Q: The target is the TVG0737684 protein from Thermoplasmatales.

Target sequence: MINVKIETDWDKLLSDYENSKELNVEDIILLLLNYGKISGKTMMQKQVFLTVKEVFTNISALYHPDKYGPYSQLVSDIVVKLINDGKIIKFNRGEGHATYAITESGKEYINKVIKSKNINNEDLEKLRKNKYDWDEWDTKGILRYVYRNYPEYATKTKVPELKWE

Starting binder: MLKIDPKLFLNVVATVVLSKNPEKKFKKYADIMFENAPPEEKKEFKKIMEEEWKKVKKKMKKFLEKRKQ

A model of the two together, with the target as the first chain:
Amino acid sequence: MINVKIETDWDKLLSDYENSKELNVEDIILLLLNYGKISGKTMMQKQVFLTVKEVFTNISALYHPDKYGPYSQLVSDIVVKLINDGKIIKFNRGEGHATYAITESGKEYINKVIKSKNINNEDLEKLRKNKYDWDEWDTKGILRYVYRNYPEYATKTKVPELKWE
Amino acid sequence: MLKIDPKLFLNVVATVVLSKNPEKKFKKYADIMFENAPPEEKKEFKKIMEEEWKKVKKKMKKFLEKRKQ
């Protein structure tokens, strides 16, 4: 049934949104960066993708297959929003790839979110351990993992060899 | 039968409403969400999303601005 237009009570839905205990993509990006820097837009995209596939699986992040694996415009726009809000910074180490890091303001915010949303400590520990592994991979390595475990996201790839290697 | 998830919709609105060109960015999300839909359904869903955007954008903007301080 298609009915998002039918008499939607946005006042109630916004109240539920304001009081929600559920994580959103902004929270996920801050949780990841709270555990350590992320080097590059591709690594950011893939780490958020793997987080919503393997750790916090009830979150919609609008991923679709793209030239270098799963891509989400929503993730990209939220990164910009977080930079503009001062919760993360983007800097270059002279390597042609931006590095993302959380700021003190971002840490204060995500620590409040962890308390107010009552995030399961087992899930936080799972994310920490998984991020440790993901950080050890280069871009090719993380993309190879994604293609092997989520082949439906490889349908538009420009690097099909990574499905086999 | 396609549905628009209200939580996803609100996340998109919250992401773009304070941006430089929020209407243009929101229309891009409507295109993304229904890229693979048949043309007639895509047109109808984009119209619905734009109607709901108009109802919500000021309320979401007010909510986000209050949260900043």

Structures and binding effects here may be plausible, but all are computed rather than measured. What does P6V/A37L/E52Q do to the binder?

A: It ranks better and becomes the running best. In helix 1, V6 keeps proline's contact with target L13 and adds target I2. In helix 3, the uncharged Q52 still hydrogen-bonds to target W10 and now touches target V4. Loop position 37 has no stable contact either way. Broader nonpolar contact may help, though no substitution can be credited alone.

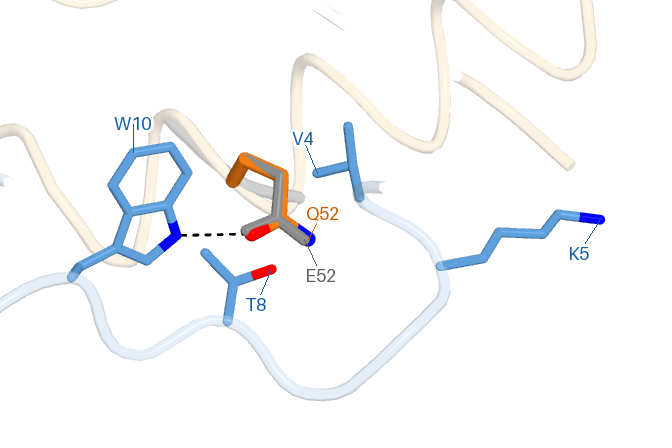
Binder E52Q near target V4, K5, T8 and W10, with the old side chain gray, the new one orange and target residues blue. In every panel, a dashed line is a polar contact in that particular model; some don't hold up in repeat predictions, and the text doesn't count them.

Q: What about E44K/V56I/K59L, all in helix 3?

A: It scores far below the running best. Reversing the charge at 44 removes a salt bridge to target K5. I56 loses valine's hold on target W10 and L14. L59 touches both of those, but cannot replace lysine's salt bridge to target D11. Any of these losses could contribute.

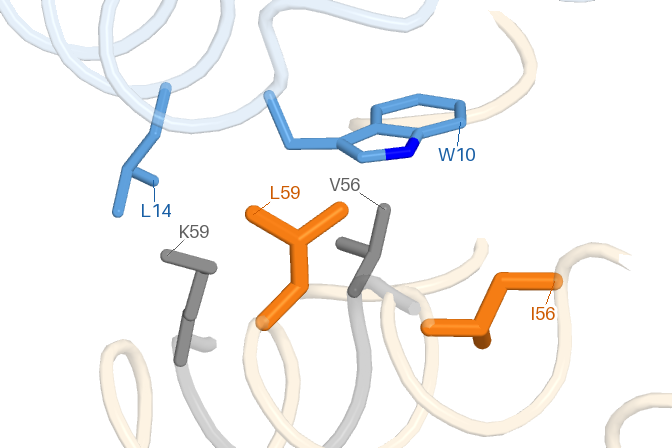
K59L and V56I near target W10 and L14, with the old binder laid onto the new pose.

Q: How does V6T/Q52E/F63I fare?

A: It is predicted to be neutral, so the running best stays. T6 keeps target L13 and trades target I2 for W10. E52 hydrogen-bonds to target W10 just as glutamine does, and I63 stays against target E18 while adding L14. These positions seem to allow some variety.

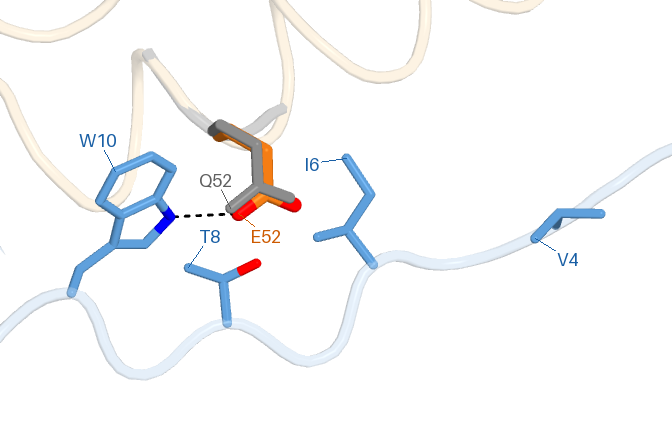
Q52E near target V4, I6, T8 and W10.

Q: And K28G/F63L/R67Y?

A: It ranks far worse, with no reliable placement on the target. In the running best, K28 grazes target Q73, F63 rests against target E18, and R67 hydrogen-bonds to target Y109. Glycine could destabilize helix 2, and tyrosine may not reproduce arginine's bond, but the cause is unresolved.

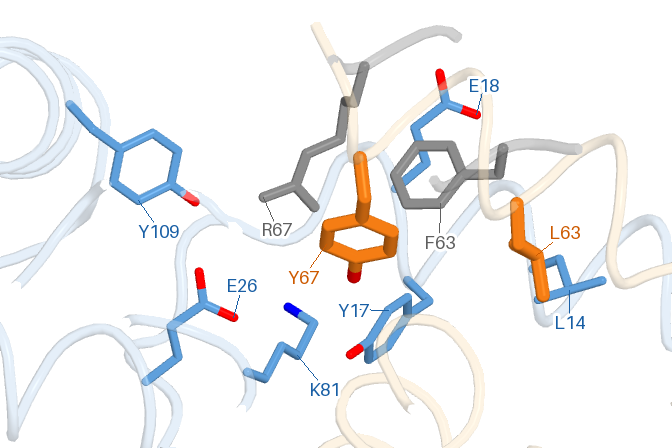
F63L and R67Y laid onto the earlier design's pose, near target Y17, E18 and Y109.

Q: What happens with K3R/V12S/A14V?

A: The modelled interface deteriorates sharply, leaving no dependable pose. Beforehand, loop residue K3 touches target M1, while V12 only brushes target L62 and L74, and A14 target Y17 and K81. Such light contacts explain little. Polar serine or branched valine might disturb helix 1 itself.

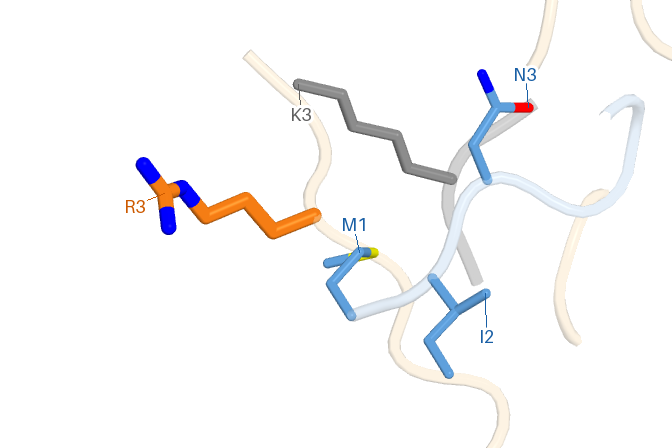
K3R laid onto the earlier design's pose, near target M1, I2 and N3.

Q: What does E44D/M60L/R67F give?

A: Predicted binding is much weaker, and the binder's position is uncertain. Shorter aspartate may not reach target K5 as E44 does, and leucine may fit target L14 and Y17 less well than flexible M60. Phenylalanine cannot make R67's hydrogen bond to target Y109.

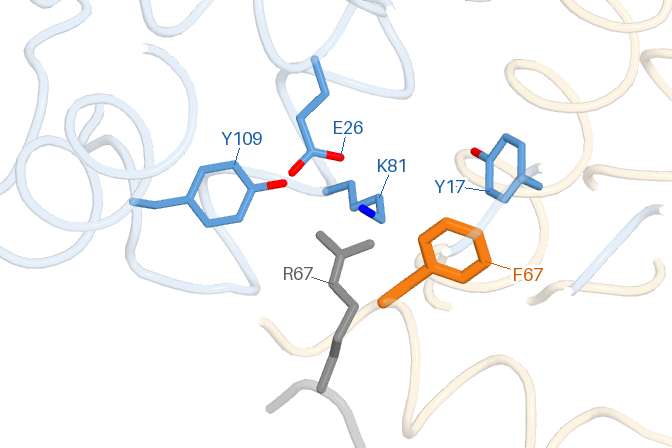
R67F laid onto the earlier design's pose, near target Y17, K81 and Y109.

Q: How about N11S/Y29F/Q52R?

A: This candidate scores far below the running best and has no trustworthy pose. The original side chains all form hydrogen bonds: N11 with target Y17, Y29 with target D77 and the Q73 and L74 backbone, and Q52 with target W10. Sizes and bonding groups change together, so the loss cannot be assigned to any particular bond.

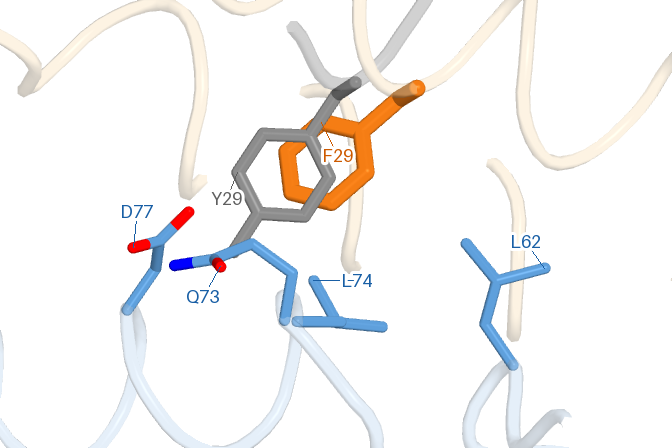
Y29F near target L62, Q73, L74 and D77.

Q: What is the result of K3F/T15W/Q52V?

A: It is predicted to be strongly deleterious. F3 touches target N3 instead of M1, and V52 stays against target W10 without the hydrogen bond. In helix 1, W15 keeps threonine's contacts with target L74, D77 and I78 and adds K81. Yet binder L10 loses target W10 and L14, suggesting that the bulky ring unseats the helix.

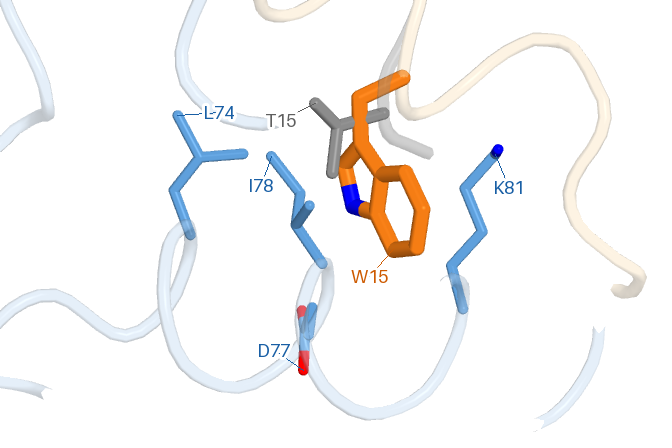
T15W near target L74, D77, I78 and K81.

Q: And T15W within I4T/T15W/K55L?

A: This too ranks far worse, and the pose shifts. Loop residue T4 loses isoleucine's contact with target V4 and the backbone hydrogen bond to target I2. L55 still meets target W10, while W15 trades target D77 for K81. Tryptophan at 15 is common to this setback and the previous one, making crowding a reasonable suspicion.

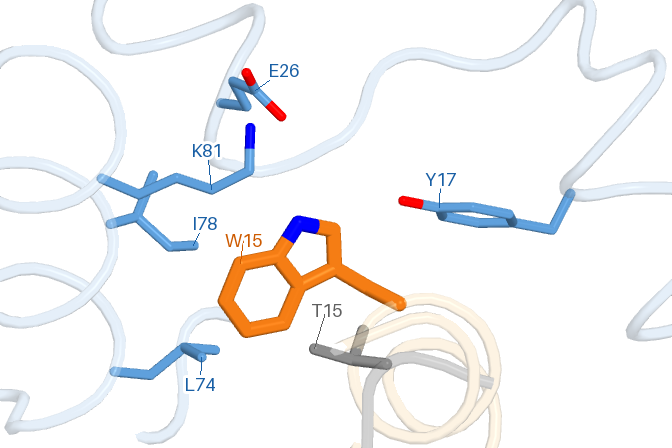
T15W near target L74, I78 and K81, with the old binder laid onto the new pose.

Q: What does K7F/V13A/P38G do?

A: The modelled interface deteriorates. In helix 1, K7 forms a salt bridge with target E22 and a hydrogen bond to the target L23 backbone. F7 lies against target Y17, S20 and E22 but can make neither bond, so this loop may prefer lysine's amino group. Positions 13 and 38 lack stable target contacts before and after, though they could affect the fold.

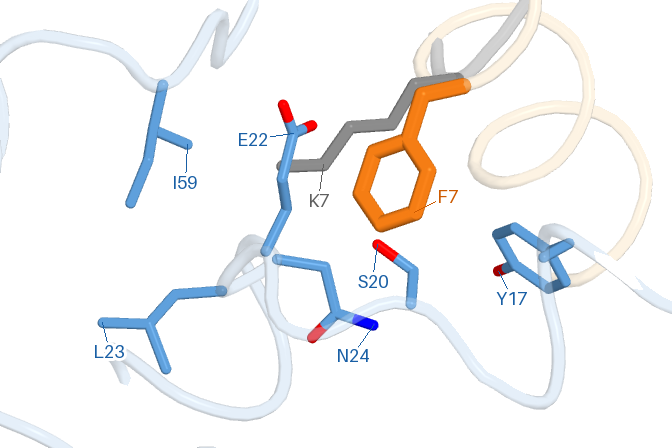
K7F near target Y17, S20, E22 and L23.

Q: How does V6F/F9L/K68H compare?

A: It scores below the running best. F6 keeps target L13 but loses I2, and L9 offers target W10 a smaller, nonaromatic partner. At the end of helix 3, mostly uncharged H68 touches target D85 without lysine's salt bridge. Poorer fit and the lost charge pair are both possible causes.

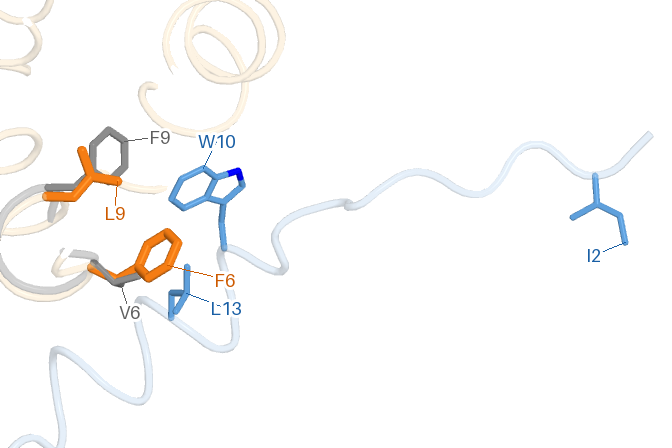
V6F and F9L near target I2, W10 and L13.

Q: What about E44D/V56L/R67P?

A: Predicted binding is far weaker, with no settled pose. The substitutions alter E44's pairing with target K5, V56's fit against target W10 and L14, and R67's bond to target Y109. Proline may also disrupt the end of helix 3. Every candidate so far that replaces V56 or R67 fares badly, though always alongside other substitutions.

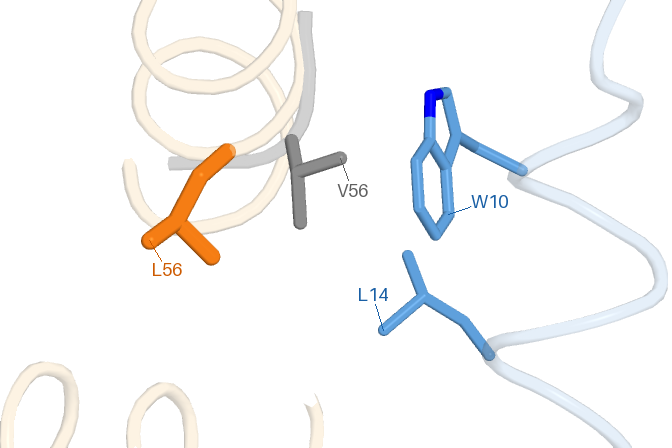
V56L laid onto the earlier design's pose, near target W10 and L14.

Q: What comes of L2I/V6I/N11D?

A: The modelled interface improves, and this becomes the running best. Binder I6 keeps target L13 and exchanges target I2 for W10. Binder D11 preserves asparagine's hydrogen bond and contact with target Y17, and a carboxylate is a good acceptor for a tyrosine hydroxyl. Binder I2 only skims target I2 and V4, whereas leucine rests on V4. Binder L8 also gains target S60. The source of the gain is not isolated.

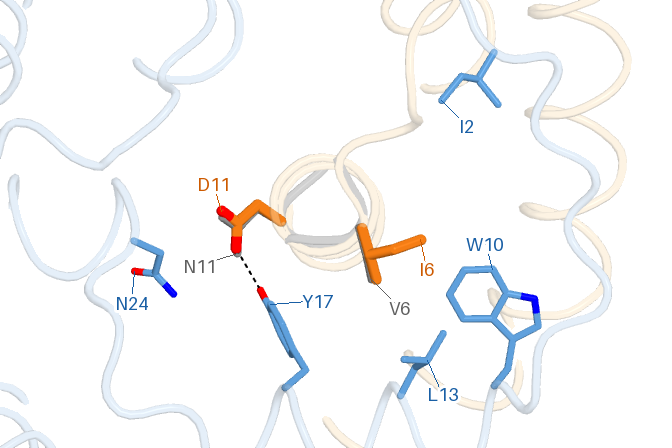
V6I and N11D near target W10, L13 and Y17.

Q: From there, what does I6V/Y29L/F63L do?

A: It ranks better and is carried forward. V6 retains target L13 but not W10, and L63 keeps phenylalanine's contact with target E18. In helix 2, L29 stays against target Q73 and L74, giving up tyrosine's hydrogen bonds and its contacts with target L62 and D77. Binder I32 gains target Q73, while K25 loses its salt bridge to target D77. A compact nonpolar side chain may seat this helix better, and tyrosine's bonds appear dispensable here.

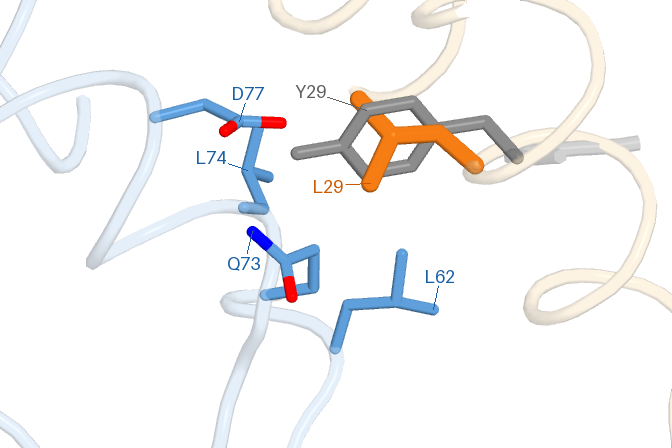
Y29L near target L62, Q73, L74 and D77.

Q: And V6A/L29Q/L63N at the same positions?

A: This scores far below the new running best, and no pose can be trusted. Alanine offers target L13 less surface than valine does. Polar amides replace the leucines against target Q73 and L74 and against target E18. Losing so much nonpolar surface at once probably matters.

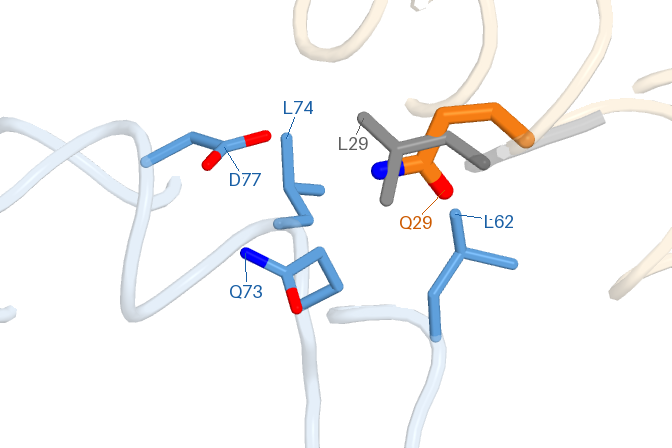
L29Q near target L62, Q73, L74 and D77.

Q: How does M60I/L63F/K68H fare?

A: It is predicted to be deleterious. I60 touches target L14 but misses Y17, which the longer methionine reaches. F63 meets target E18 as leucine does. K68 only grazes target D85 by now, and H68 grazes target D85 and K87. The lost Y17 contact is a plausible cause, though not a proven one.

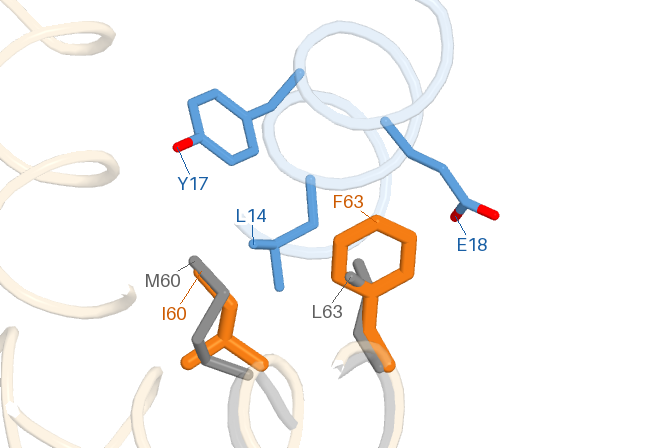
M60I and L63F near target L14, Y17 and E18.

Q: What happens with L8R/K25D/K28L?

A: It ranks far worse. R8 keeps target L62 but loses S60, and brings charge to a nonpolar contact. D25 loses lysine's faint contact with target D77 and may be repelled by it. L28 still touches target Q73 but cannot make lysine's hydrogen bond. Each could be a chemical mismatch.

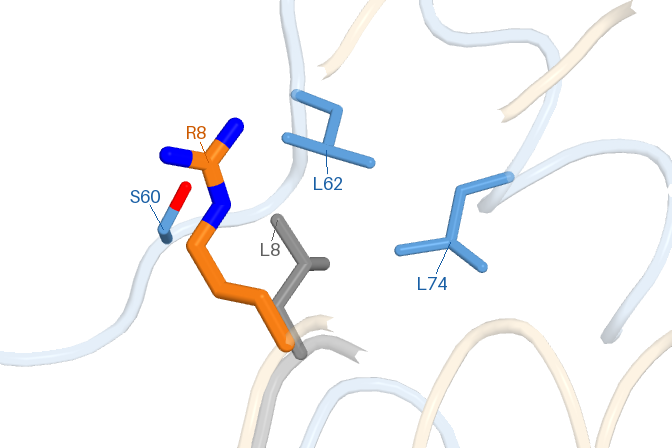
L8R near target S60, L62 and L74.

Q: What about K7S/L10A/M33V?

A: The modelled interface deteriorates greatly, with no reliable docking. Every side chain shrinks. K7 normally reaches target E22 and the L23 backbone, L10 spans target W10, L14 and Y17, and M33 covers target L62. The replacements probably leave gaps, especially alanine in the hydrophobic patch.

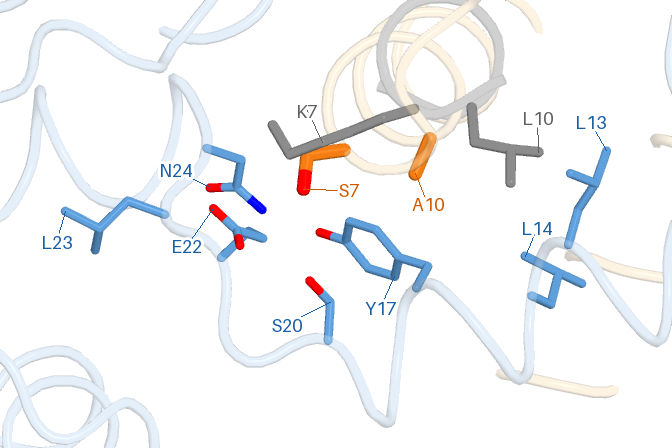
K7S and L10A near target L14, Y17, E22 and L23.

Q: And D11L/V12M/Q52V?

A: It scores about level with the running best and is not kept. L11 gives up target Y17, including the hydrogen bond, for target N24 and I78. M12 makes fuller contact with target L74 than valine does. V52 touches target W10 without bonding to it. New packing may offset the lost hydrogen bonds, and valine at 52 is evidently tolerable in this setting.

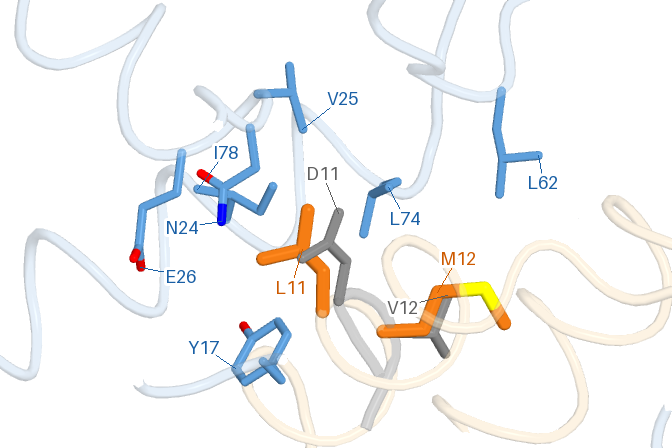
D11L and V12M near target Y17, N24, L74 and I78.

Q: Which design is best overall?

A: The one produced by I6V/Y29L/F63L. It ranks far better than the start, has a confidently predicted interface, and carries L2I/P6V/N11D/Y29L/A37L/E52Q/F63L.

Final binder: MIKIDVKLFLDVVATVVLSKNPEKKFKKLADIMFENLPPEEKKEFKKIMEEQWKKVKKKMKKLLEKRKQ

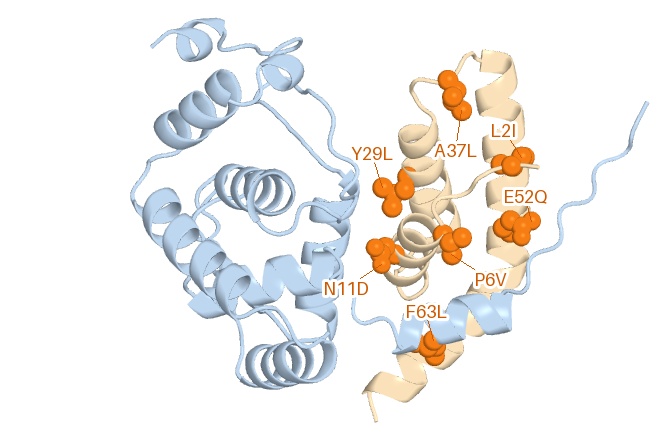
The whole final complex, with the target pale blue, the binder pale orange and side chains that differ from the start as orange spheres.

Q: What does this target want from a binder?

A: The predictions favor nonpolar cover over the target helix bearing W10, L13, L14 and Y17, supplied by binder V6, F9, L10, V56 and M60, with L63 beside target E18. Around target L62, Q73, L74 and I78, they favor binder L8, L29, I32 and M33, plus a small residue such as T15.

At the edges, they favor lysines: binder K7 toward target E22 and the L23 backbone, K28 toward target Q73, and K59 toward target D11. Binder D11 and Q52 hydrogen-bond to target Y17 and W10, but nonpolar replacements can be tolerated.

The predictions argue against tryptophan at binder position 15, shrinking or adding polarity to several hydrophobic contacts together, and replacing those lysines, V56 or R67. Because substitutions come in groups, each single-position preference remains an inference.